# Nanobody substitutions against acylphosphatase

The target is acylphosphatase from Gammaproteobacteria.

Target sequence: MKTSVNEKGRVVCCRCYVSGRVQGVFFRATSRREAERLGLTGYAKNLLDGRVEVVACGDAAAVEALREWLHQGPPSAQVTAVVCETLFGEEYRGFSIG

Starting nanobody, numbered sequentially along the chain: DVQLVESGGGSVQAGGSLRLSCAASGRTFIVDVMAWFRQAPGKEREFVVAIFLKDEDTSYADSVKGRFTISVDNAKDTVYLQMNSLKPEDTAVYYCAAGNSLLLGPSDYSYWGLGTQVTVSS

The two are predicted to dock like this:
């Protein structure tokens, strides 16, 4: 089981919790499109408390770009907070919605 | 190309429920998103709800959140709109639309049905 890495990059992973008006606004689908554009794997998931959980793994610069995008989200979203933590030892195939 | 056929419209008293269907046929694999729009007399067509077919992520207009639920049966290429707690303000022609955009404007959708009338009386 192997994640994609470039010749110079390490695979890094983060888990981000996105708060605000973020469910029912295509947050997960748009996160997947952004992650795919950046070459990231992971998932986006609606949580019962109203947040969206986004896990992204890949090149460090691409992970950072996704984190920056999460503060904006899709046009219909109103993001009030993004709280991220580093993950270790996680591997994902593709980017899914949960 | 993709063809869309709406059904399930009708008349109901305020507080009631209706379920709309939109059956897609043709080259349905070319669209990622299906949506419902509505148009009341004298008003512009407005966004109601959309669903990203593969993963079933959704977007709802604020005026229908909590009352309307979209779902999809991918085996039948059909989306459904369950409309509960209907209000006279929901009276409109409801149109099914399809495309590949996660944007919510009518111009962002390439394929359209002919519409089904929903009438909610007080």
């Amino acid at each position: 089981m192997k994640t994609s890495v470039n010749e110079k990059g390490r695979v890094v992973c983060c888990r981000c919790y996105v708060s605000g008006r973020v469910q029912g606004v295509f947050f997960r689908a748009t996160s997947r499109r952004e992650a795919e554009r950046l070459g990231l794997t992971g998932y986006a998931k609606n949580l019962l408390d109203g947040r969206v959980e986004v896990v992204a793994c890949g090149d460090a610069a691409a992970v950072e770009a996704l984190r920056e995008w999460l503060h904006q989200g899709p046009p219909s979203a109103q993001v009030t907070a993004v709280v991220c933590e580093t993950l270790f030892g996680e591997e994902y195939r593709g980017f899914s919605i949960g | 190309d993709v063809q869309l056929v709406e059904s399930g419209g009708g008349s109901v008293q305020a507080g009631g429920s209706l379920r709309l269907s939109c059956a897609a046929s043709g080259r349905t694999f070319i669209v990622d998103v299906m949506a419902w729009f509505r148009q009341a007399p004298g008003k512009e067509r407005e966004f109601v709800v959309a669903i990203f077919l593969k993963d079933e992520d959704t977007s709802y207009a604020d005026s229908v959140k909590g009352r309307f639920t979209i779902s999809v049966d991918n085996a039948k290429d059909t989306v459904y709109l369950q409309m509960n707690s209907l209000k006279p303000e929901d009276t409109a022609v409801y149109y099914c639309a399809a495309g590949n955009s996660l944007l919510l404007g009518p111009s962002d959708y390439s394929y359209w049905g002919l519409g089904t009338q929903v009438t909610v009386s007080s």

All structures and binding effects described here are computed, so however reasonable they look, none is a measurement.

## 1. A50L+L102E

In the starting design, which is the current lead, CDR2 residue Ala50 rests against the target's Phe26. Leu102, in CDR3, contacts the target's Phe26, Ala29, Thr30 and Arg33.

The pair is predicted to impair binding severely, and the mutant has no reliable pose. Leucine may crowd Phe26, while glutamate brings a charge to a largely nonpolar patch.

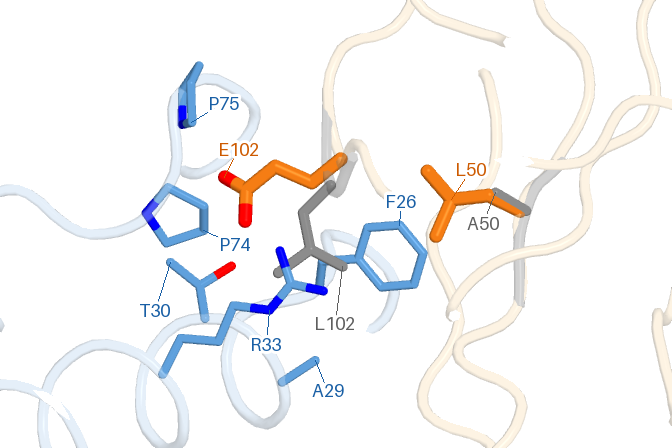
L102E and A50L overlaid on the lead's pose near target Phe26, Ala29, Thr30 and Arg33, with old side chains gray, new ones orange and target residues blue. Dashes in these pictures mark polar contacts in a single prediction; a bond that most other predictions lack is treated as absent in the text.

## 2. I51Y+L104F

Ile51 in CDR2 only grazes the target's Phe26, while Leu104 in CDR3 lies against it.

Predicted affinity is much lower, with no trustworthy placement of the nanobody. Both substitutions add a rigid aromatic ring, which may not fit where a leucine or isoleucine does.

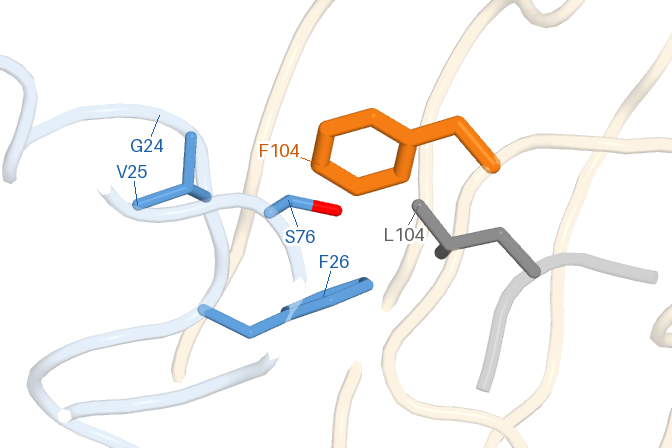
L104F beside target Gly24, Val25, Phe26 and Ser76.

## 3. K54W+N100W

Lys54 in CDR2 sits near the target's Arg32, putting positive charges close together. The backbone of Asn100 in CDR3 hydrogen-bonds to the target's Arg33.

This mutant is a far poorer predicted binder, and its pose is uncertain. Any gain from removing the repulsion may be outweighed by the bulk of the tryptophans.

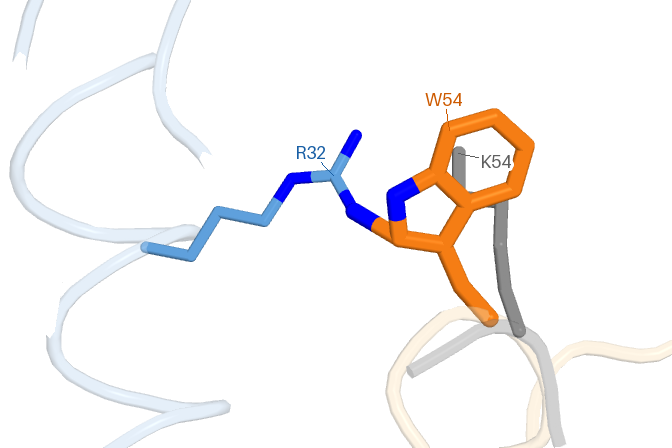
K54W beside target Arg32.

## 4. I51F+D57T

Ile51 has only its light touch on the target's Phe26. Asp57 in CDR2 does much more: it lies against the target's Phe26, Arg28 and Ala29, hydrogen-bonds to the backbone of the latter two, and forms a salt bridge with Arg28.

A much weaker binder is expected, and no dependable complex emerges. Threonine cannot make that salt bridge, a plausible cost, although Phe51 may also contribute.

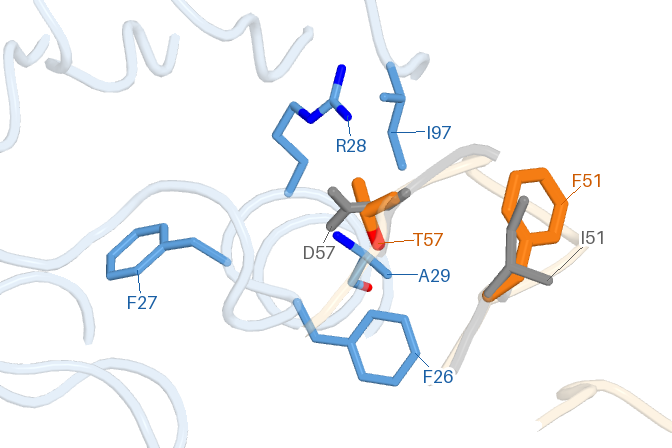
D57T and I51F overlaid on the lead's pose near target Phe26, Arg28 and Ala29.

## 5. A50S+S59L

Ala50 contacts the target's Phe26, and Ser59 in CDR2 nestles against its Val25 and Phe26.

Together the substitutions are predicted to impair binding greatly, leaving the pose unresolved. Serine adds polarity beside the ring. Leucine may be too large at 59, since the neighboring Thr58 and Tyr60 hold the nanobody close to the target through backbone-to-backbone hydrogen bonds.

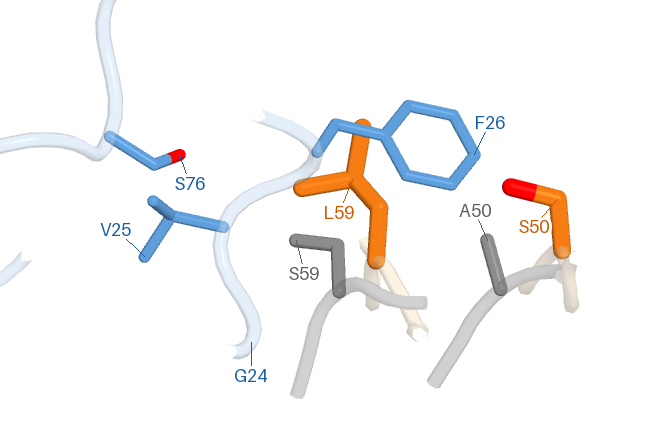
S59L and A50S near target Gly24, Val25, Phe26 and Ser76.

## 6. D32G+L103I

Asp32 in CDR1 forms a salt bridge with the target's Arg33, and Leu103 in CDR3 leans on the target's Pro75.

The mutant has far lower predicted affinity and no settled position on the target. Glycine gives up the charge pair and may loosen CDR1. Isoleucine branches closer to the backbone than leucine and could meet the proline less well.

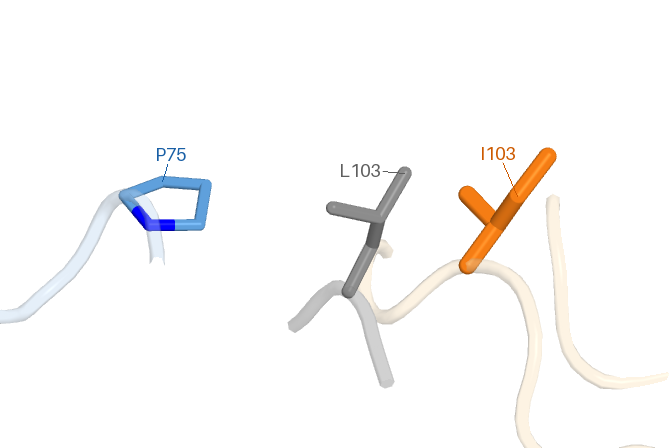
L103I overlaid on the lead's pose beside target Pro75.

## 7. E56M+L102E

Glu56 in CDR2 makes no lasting contact with the target, whereas Leu102 covers the target's patch from Phe26 to Arg33.

Again the prediction is for much weaker binding, without a reliable pose. L102E is shared with mutant 1, making it the likelier cause, though it is not tested alone. Even with Arg33 nearby, a carboxylate seems a poor exchange for nonpolar packing.

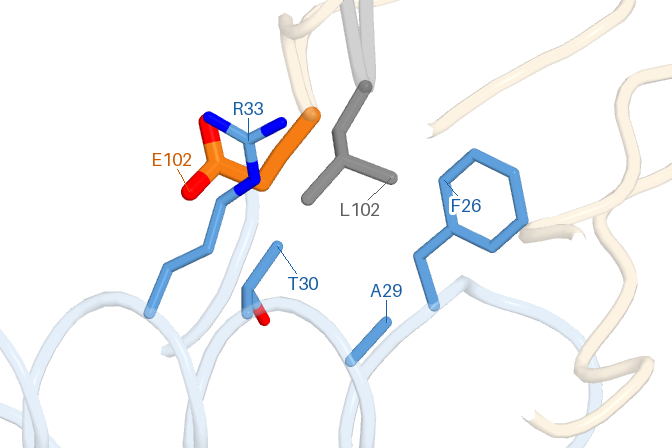
L102E among target Phe26, Ala29, Thr30 and Arg33.

## 8. A50L+D55E

Ala50 sits against the target's Phe26. Asp55 in CDR2 pairs with the target's Arg32 and also contacts its Ile97.

The result is a much poorer predicted binder whose placement is unclear. D55E keeps the charge, so suspicion falls more on A50L, also present in mutant 1. Still, glutamate's extra methylene could misalign the salt bridge.

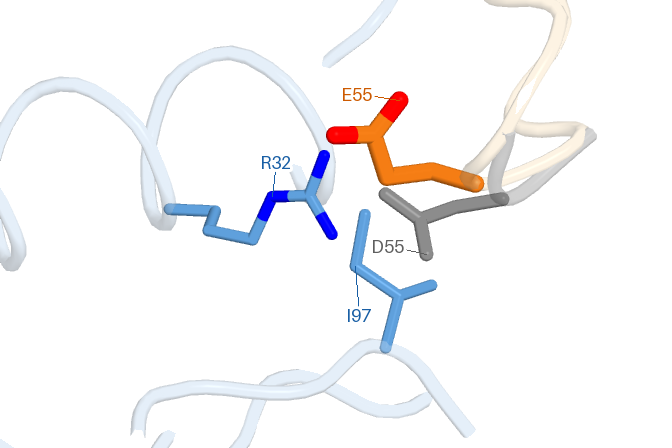
D55E overlaid on the lead's pose near target Arg32 and Ile97.

## 9. I51K+N100Y

Ile51 brushes the target's Phe26, and Asn100 reaches the target's Arg33 through its backbone.

Predicted affinity falls steeply, and no convincing pose is found. Position 51 usually points into a nanobody's core, where lysine would be costly. Tyrosine at 100 could in principle keep a backbone bond, but may reshape the loop that presents it.

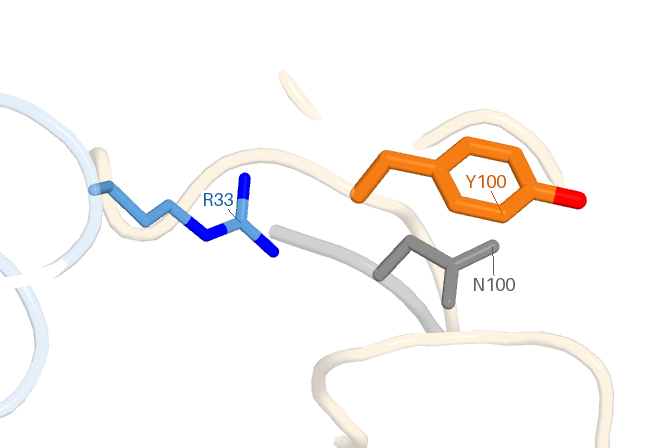
N100Y beside target Arg33.

## 10. F52H+D57F

Phe52 in CDR2 lies on the target's Phe26 and Ala29. Asp57 links to the target's Arg28 by charge and to the backbone of Arg28 and Ala29 by hydrogen bonds.

This mutant is expected to be a far weaker binder, with an undetermined pose. Phenylalanine at 57 can supply neither the charge nor the side-chain hydrogen bonds, and histidine puts a polar ring on a nonpolar surface.

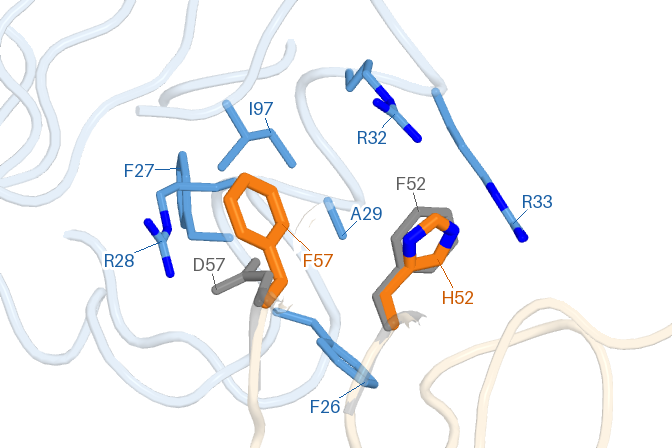
D57F and F52H overlaid on the lead's pose near target Phe26, Arg28 and Ala29.

## 11. A50F+L102N

Ala50 and Leu102 both contact the target's Phe26, with Leu102 extending along the adjoining helix.

The combination is predicted to impair binding heavily, and the complex cannot be placed reliably. The likely problems echo mutant 1: too much bulk at 50 and a polar group at 102, this time an uncharged one.

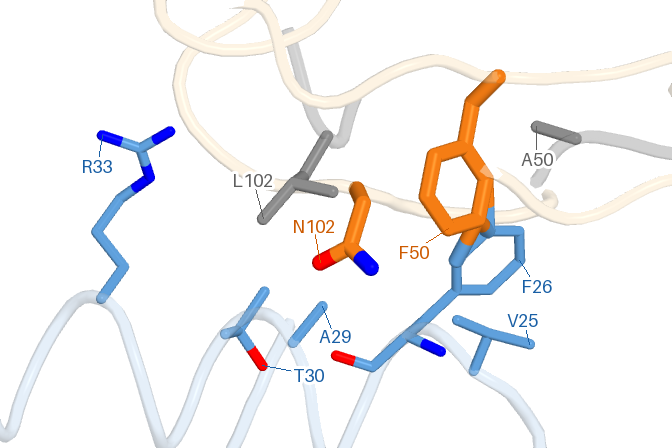
L102N and A50F near target Phe26, Ala29, Thr30 and Arg33.

## 12. D57L+N100G

Asp57 is the partner of the target's Arg28, and the Asn100 backbone is a partner of its Arg33.

Predicted affinity is far lower, with no credible pose. Leucine resembles aspartate in shape but has none of its polar chemistry, which suggests that filling the space at 57 is not enough. Glycine may also make CDR3 too flexible.

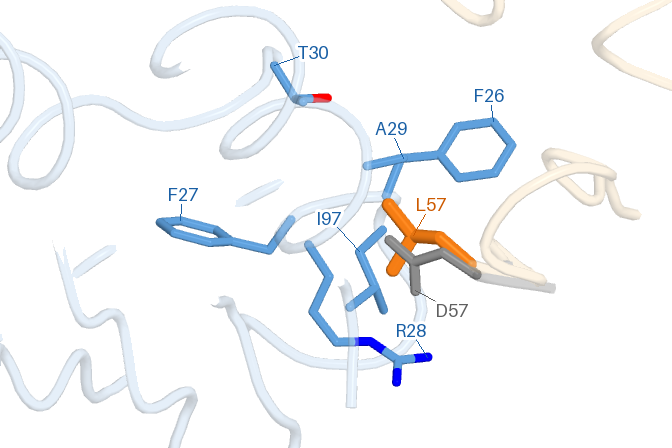
D57L overlaid on the lead's pose near target Phe26, Arg28 and Ala29.

## 13. K54Y+L102V

Lys54 faces the like-charged Arg32 of the target, and Leu102 spans the target's Phe26, Ala29, Thr30 and Arg33.

The mutant is a poorer predicted binder, though by less than the earlier ones, and its pose remains uncertain. Valine stays nonpolar but may be too short to cover the patch. Tyrosine removes the repulsion without offering an opposite charge.

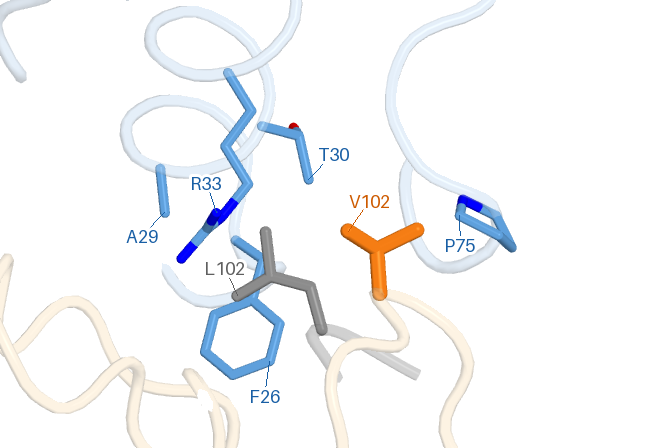
L102V near target Phe26, Ala29, Thr30, Arg33 and Pro75.

## 14. K54E+L104V

Lys54 is still next to the target's Arg32, and Leu104 lies against the target's Phe26.

This pair is predicted to improve binding, and the mutant becomes the current lead, carrying both substitutions forward. Glu54 forms a salt bridge with Arg32, while Val104 leaves Phe26 and just grazes the target's Ser76.

Turning repulsion into attraction is the most natural explanation, and it is something tryptophan and tyrosine at 54 could not do. The effect of the smaller valine cannot be separated from it.

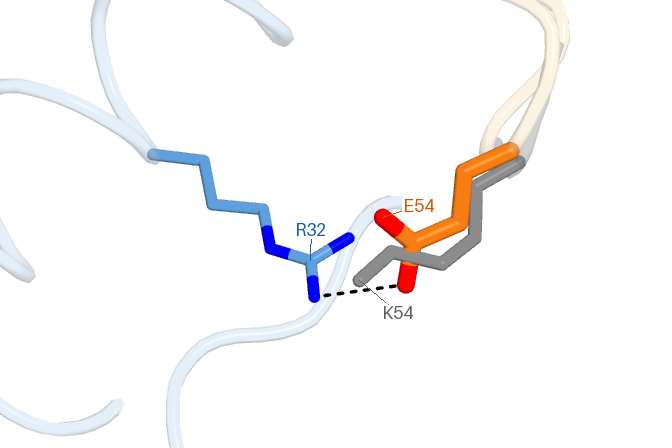
K54E beside target Arg32.

## 15. F29S+V31I

The nanobody's Phe29 and Val31, both in CDR1, have no persistent contact with the target.

Predicted affinity is essentially unchanged, so the current lead stays. Ser29 and Ile31 also make no stable contact, which probably explains why even the loss of an aromatic ring passes unnoticed.

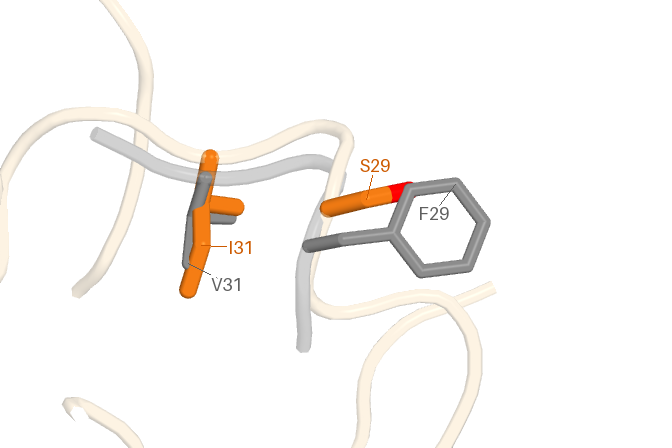
F29S and V31I, with no target residue close enough to be drawn.

## 16. F52W+L102Q

In the current lead, Phe52 rests on the target's Ala29, and Leu102 keeps its contacts with the target's Phe26, Ala29, Thr30 and Arg33.

The mutant is expected to be a much weaker binder and lacks a dependable pose. Glutamine is another polar replacement at 102, like glutamate and asparagine before it. Tryptophan may also be too large for the space above Ala29.

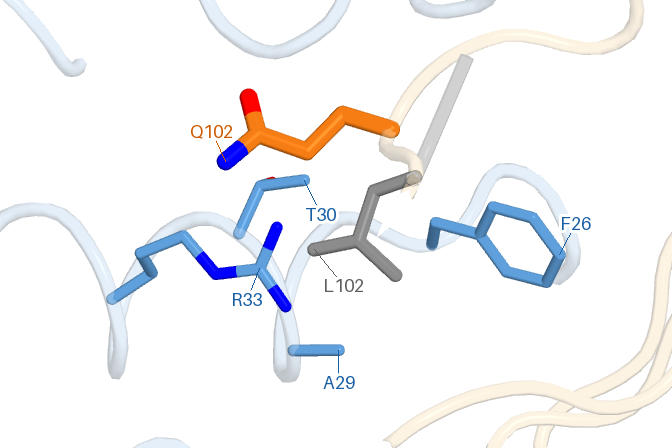
L102Q among target Phe26, Ala29, Thr30 and Arg33.

## 17. F52A+S107E

Phe52 contacts the target's Ala29, while Ser107 in CDR3 has no regular partner on the target.

Predicted affinity is much higher, and this mutant becomes the current lead with both substitutions kept. Ala52 only lightly touches the target's Phe26 and Ala29, and Glu107 makes no lasting contact.

These contacts do not explain the gain. Removing the ring may let neighboring residues settle more comfortably, consistent with the poorer predictions for mutants containing His52 or Trp52. Glu107 might instead help through long-range attraction to the arginine-rich surface.

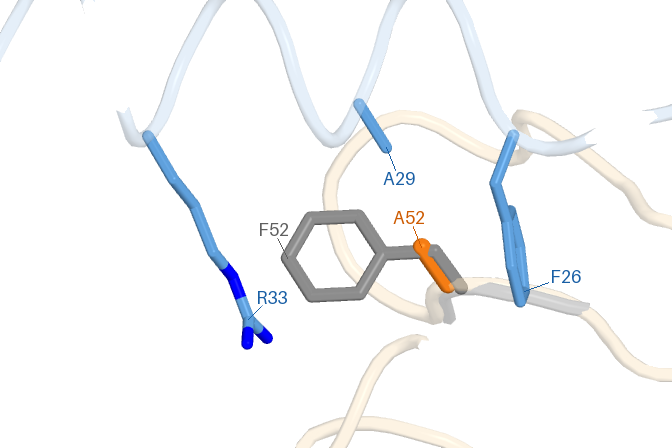
F52A near target Phe26, Ala29 and Arg33.

## 18. I30S+V31I

Neither Ile30 nor Val31 in CDR1 engages the target consistently.

The mutant is predicted to bind about as well as the current lead, which is retained. Ser30 and Ile31 likewise find no partner. As in mutant 15, this stretch of CDR1 seems tolerant because it contributes little to the interface.

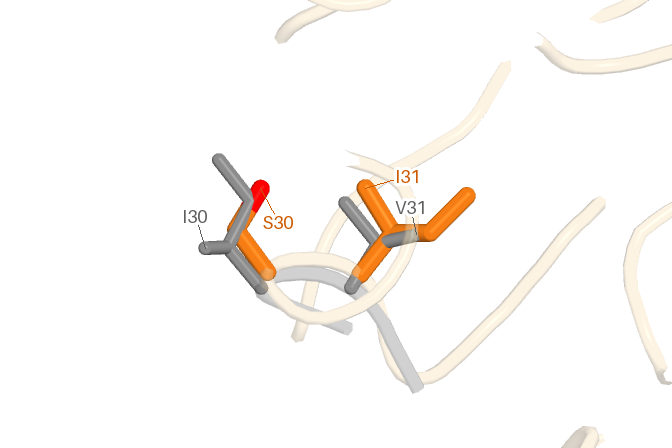
I30S and V31I, with no target residue near enough to be shown.

## 19. S59G+L103F

Ser59 fits against the target's Val25 and Phe26, and Leu103 against its Pro75.

These substitutions are predicted to impair binding sharply, with no reliable pose, and neither is kept. Glycine removes the side chain at 59 and may loosen the strand that pairs with the target's backbone. Phenylalanine may fit Pro75 less well than leucine does.

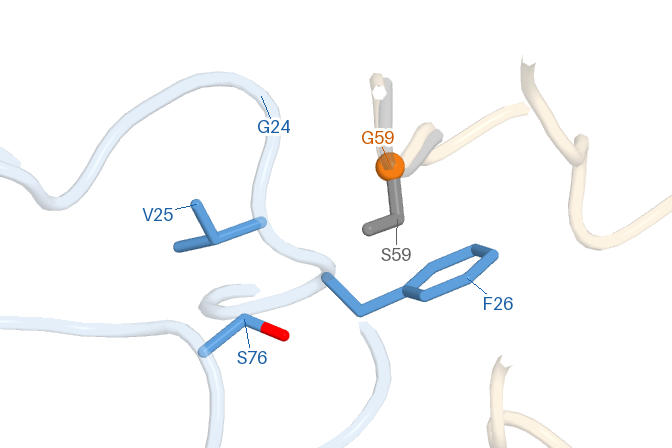
S59G near target Gly24, Val25, Phe26 and Ser76.

## The best design and what the predictions favor

The best design is mutant 17, which carries F52A+K54E+L104V+S107E. It is a far better predicted binder than the starting nanobody, and its interface is modelled with confidence.

Final sequence: DVQLVESGGGSVQAGGSLRLSCAASGRTFIVDVMAWFRQAPGKEREFVVAIALEDEDTSYADSVKGRFTISVDNAKDTVYLQMNSLKPEDTAVYYCAAGNSLLVGPEDYSYWGLGTQVTVSS

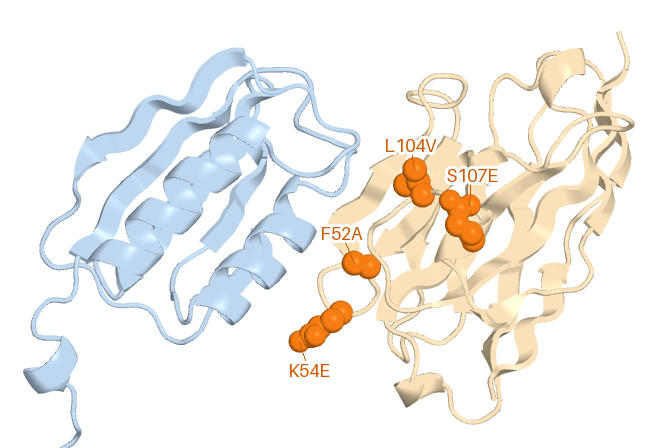
The whole final complex, with the target pale blue, the nanobody pale orange and the side chains that differ from the start as orange spheres.

The predictions favor acidic side chains opposite the target's arginines. The nanobody's Asp57 pairs with Arg28, Glu54 and Asp55 with Arg32, Asp32 with Arg33, and framework Asp62 with Arg21. Asp57 also hydrogen-bonds to the target's backbone, and every mutant replacing it has much lower predicted affinity. The nanobody's Lys65 remains close to Arg21, a like-charge pairing that no mutant tests.

Around the target's Phe26, the predictions favor a close fit with modest side chains: alanine at nanobody positions 50 and 52, serine at 59 and the original isoleucine at 51. Leucine is preferred at 102, across the target's Phe26, Ala29, Thr30 and Arg33, and at 103, against its Pro75. Backbone hydrogen bonds complete the interface, from the nanobody's Thr58 and Tyr60 to the target's Gly24–Phe26 loop and from Asn100 to Arg33.

Because substitutions come in pairs, these preferences are inferences. They argue against added bulk near Phe26, polar or shorter residues at 102, replacing Asn100, losing the acid at 57 and placing a positive charge beside Arg32. Nanobody positions 29 to 31 appear free to vary, with little predicted gain or loss.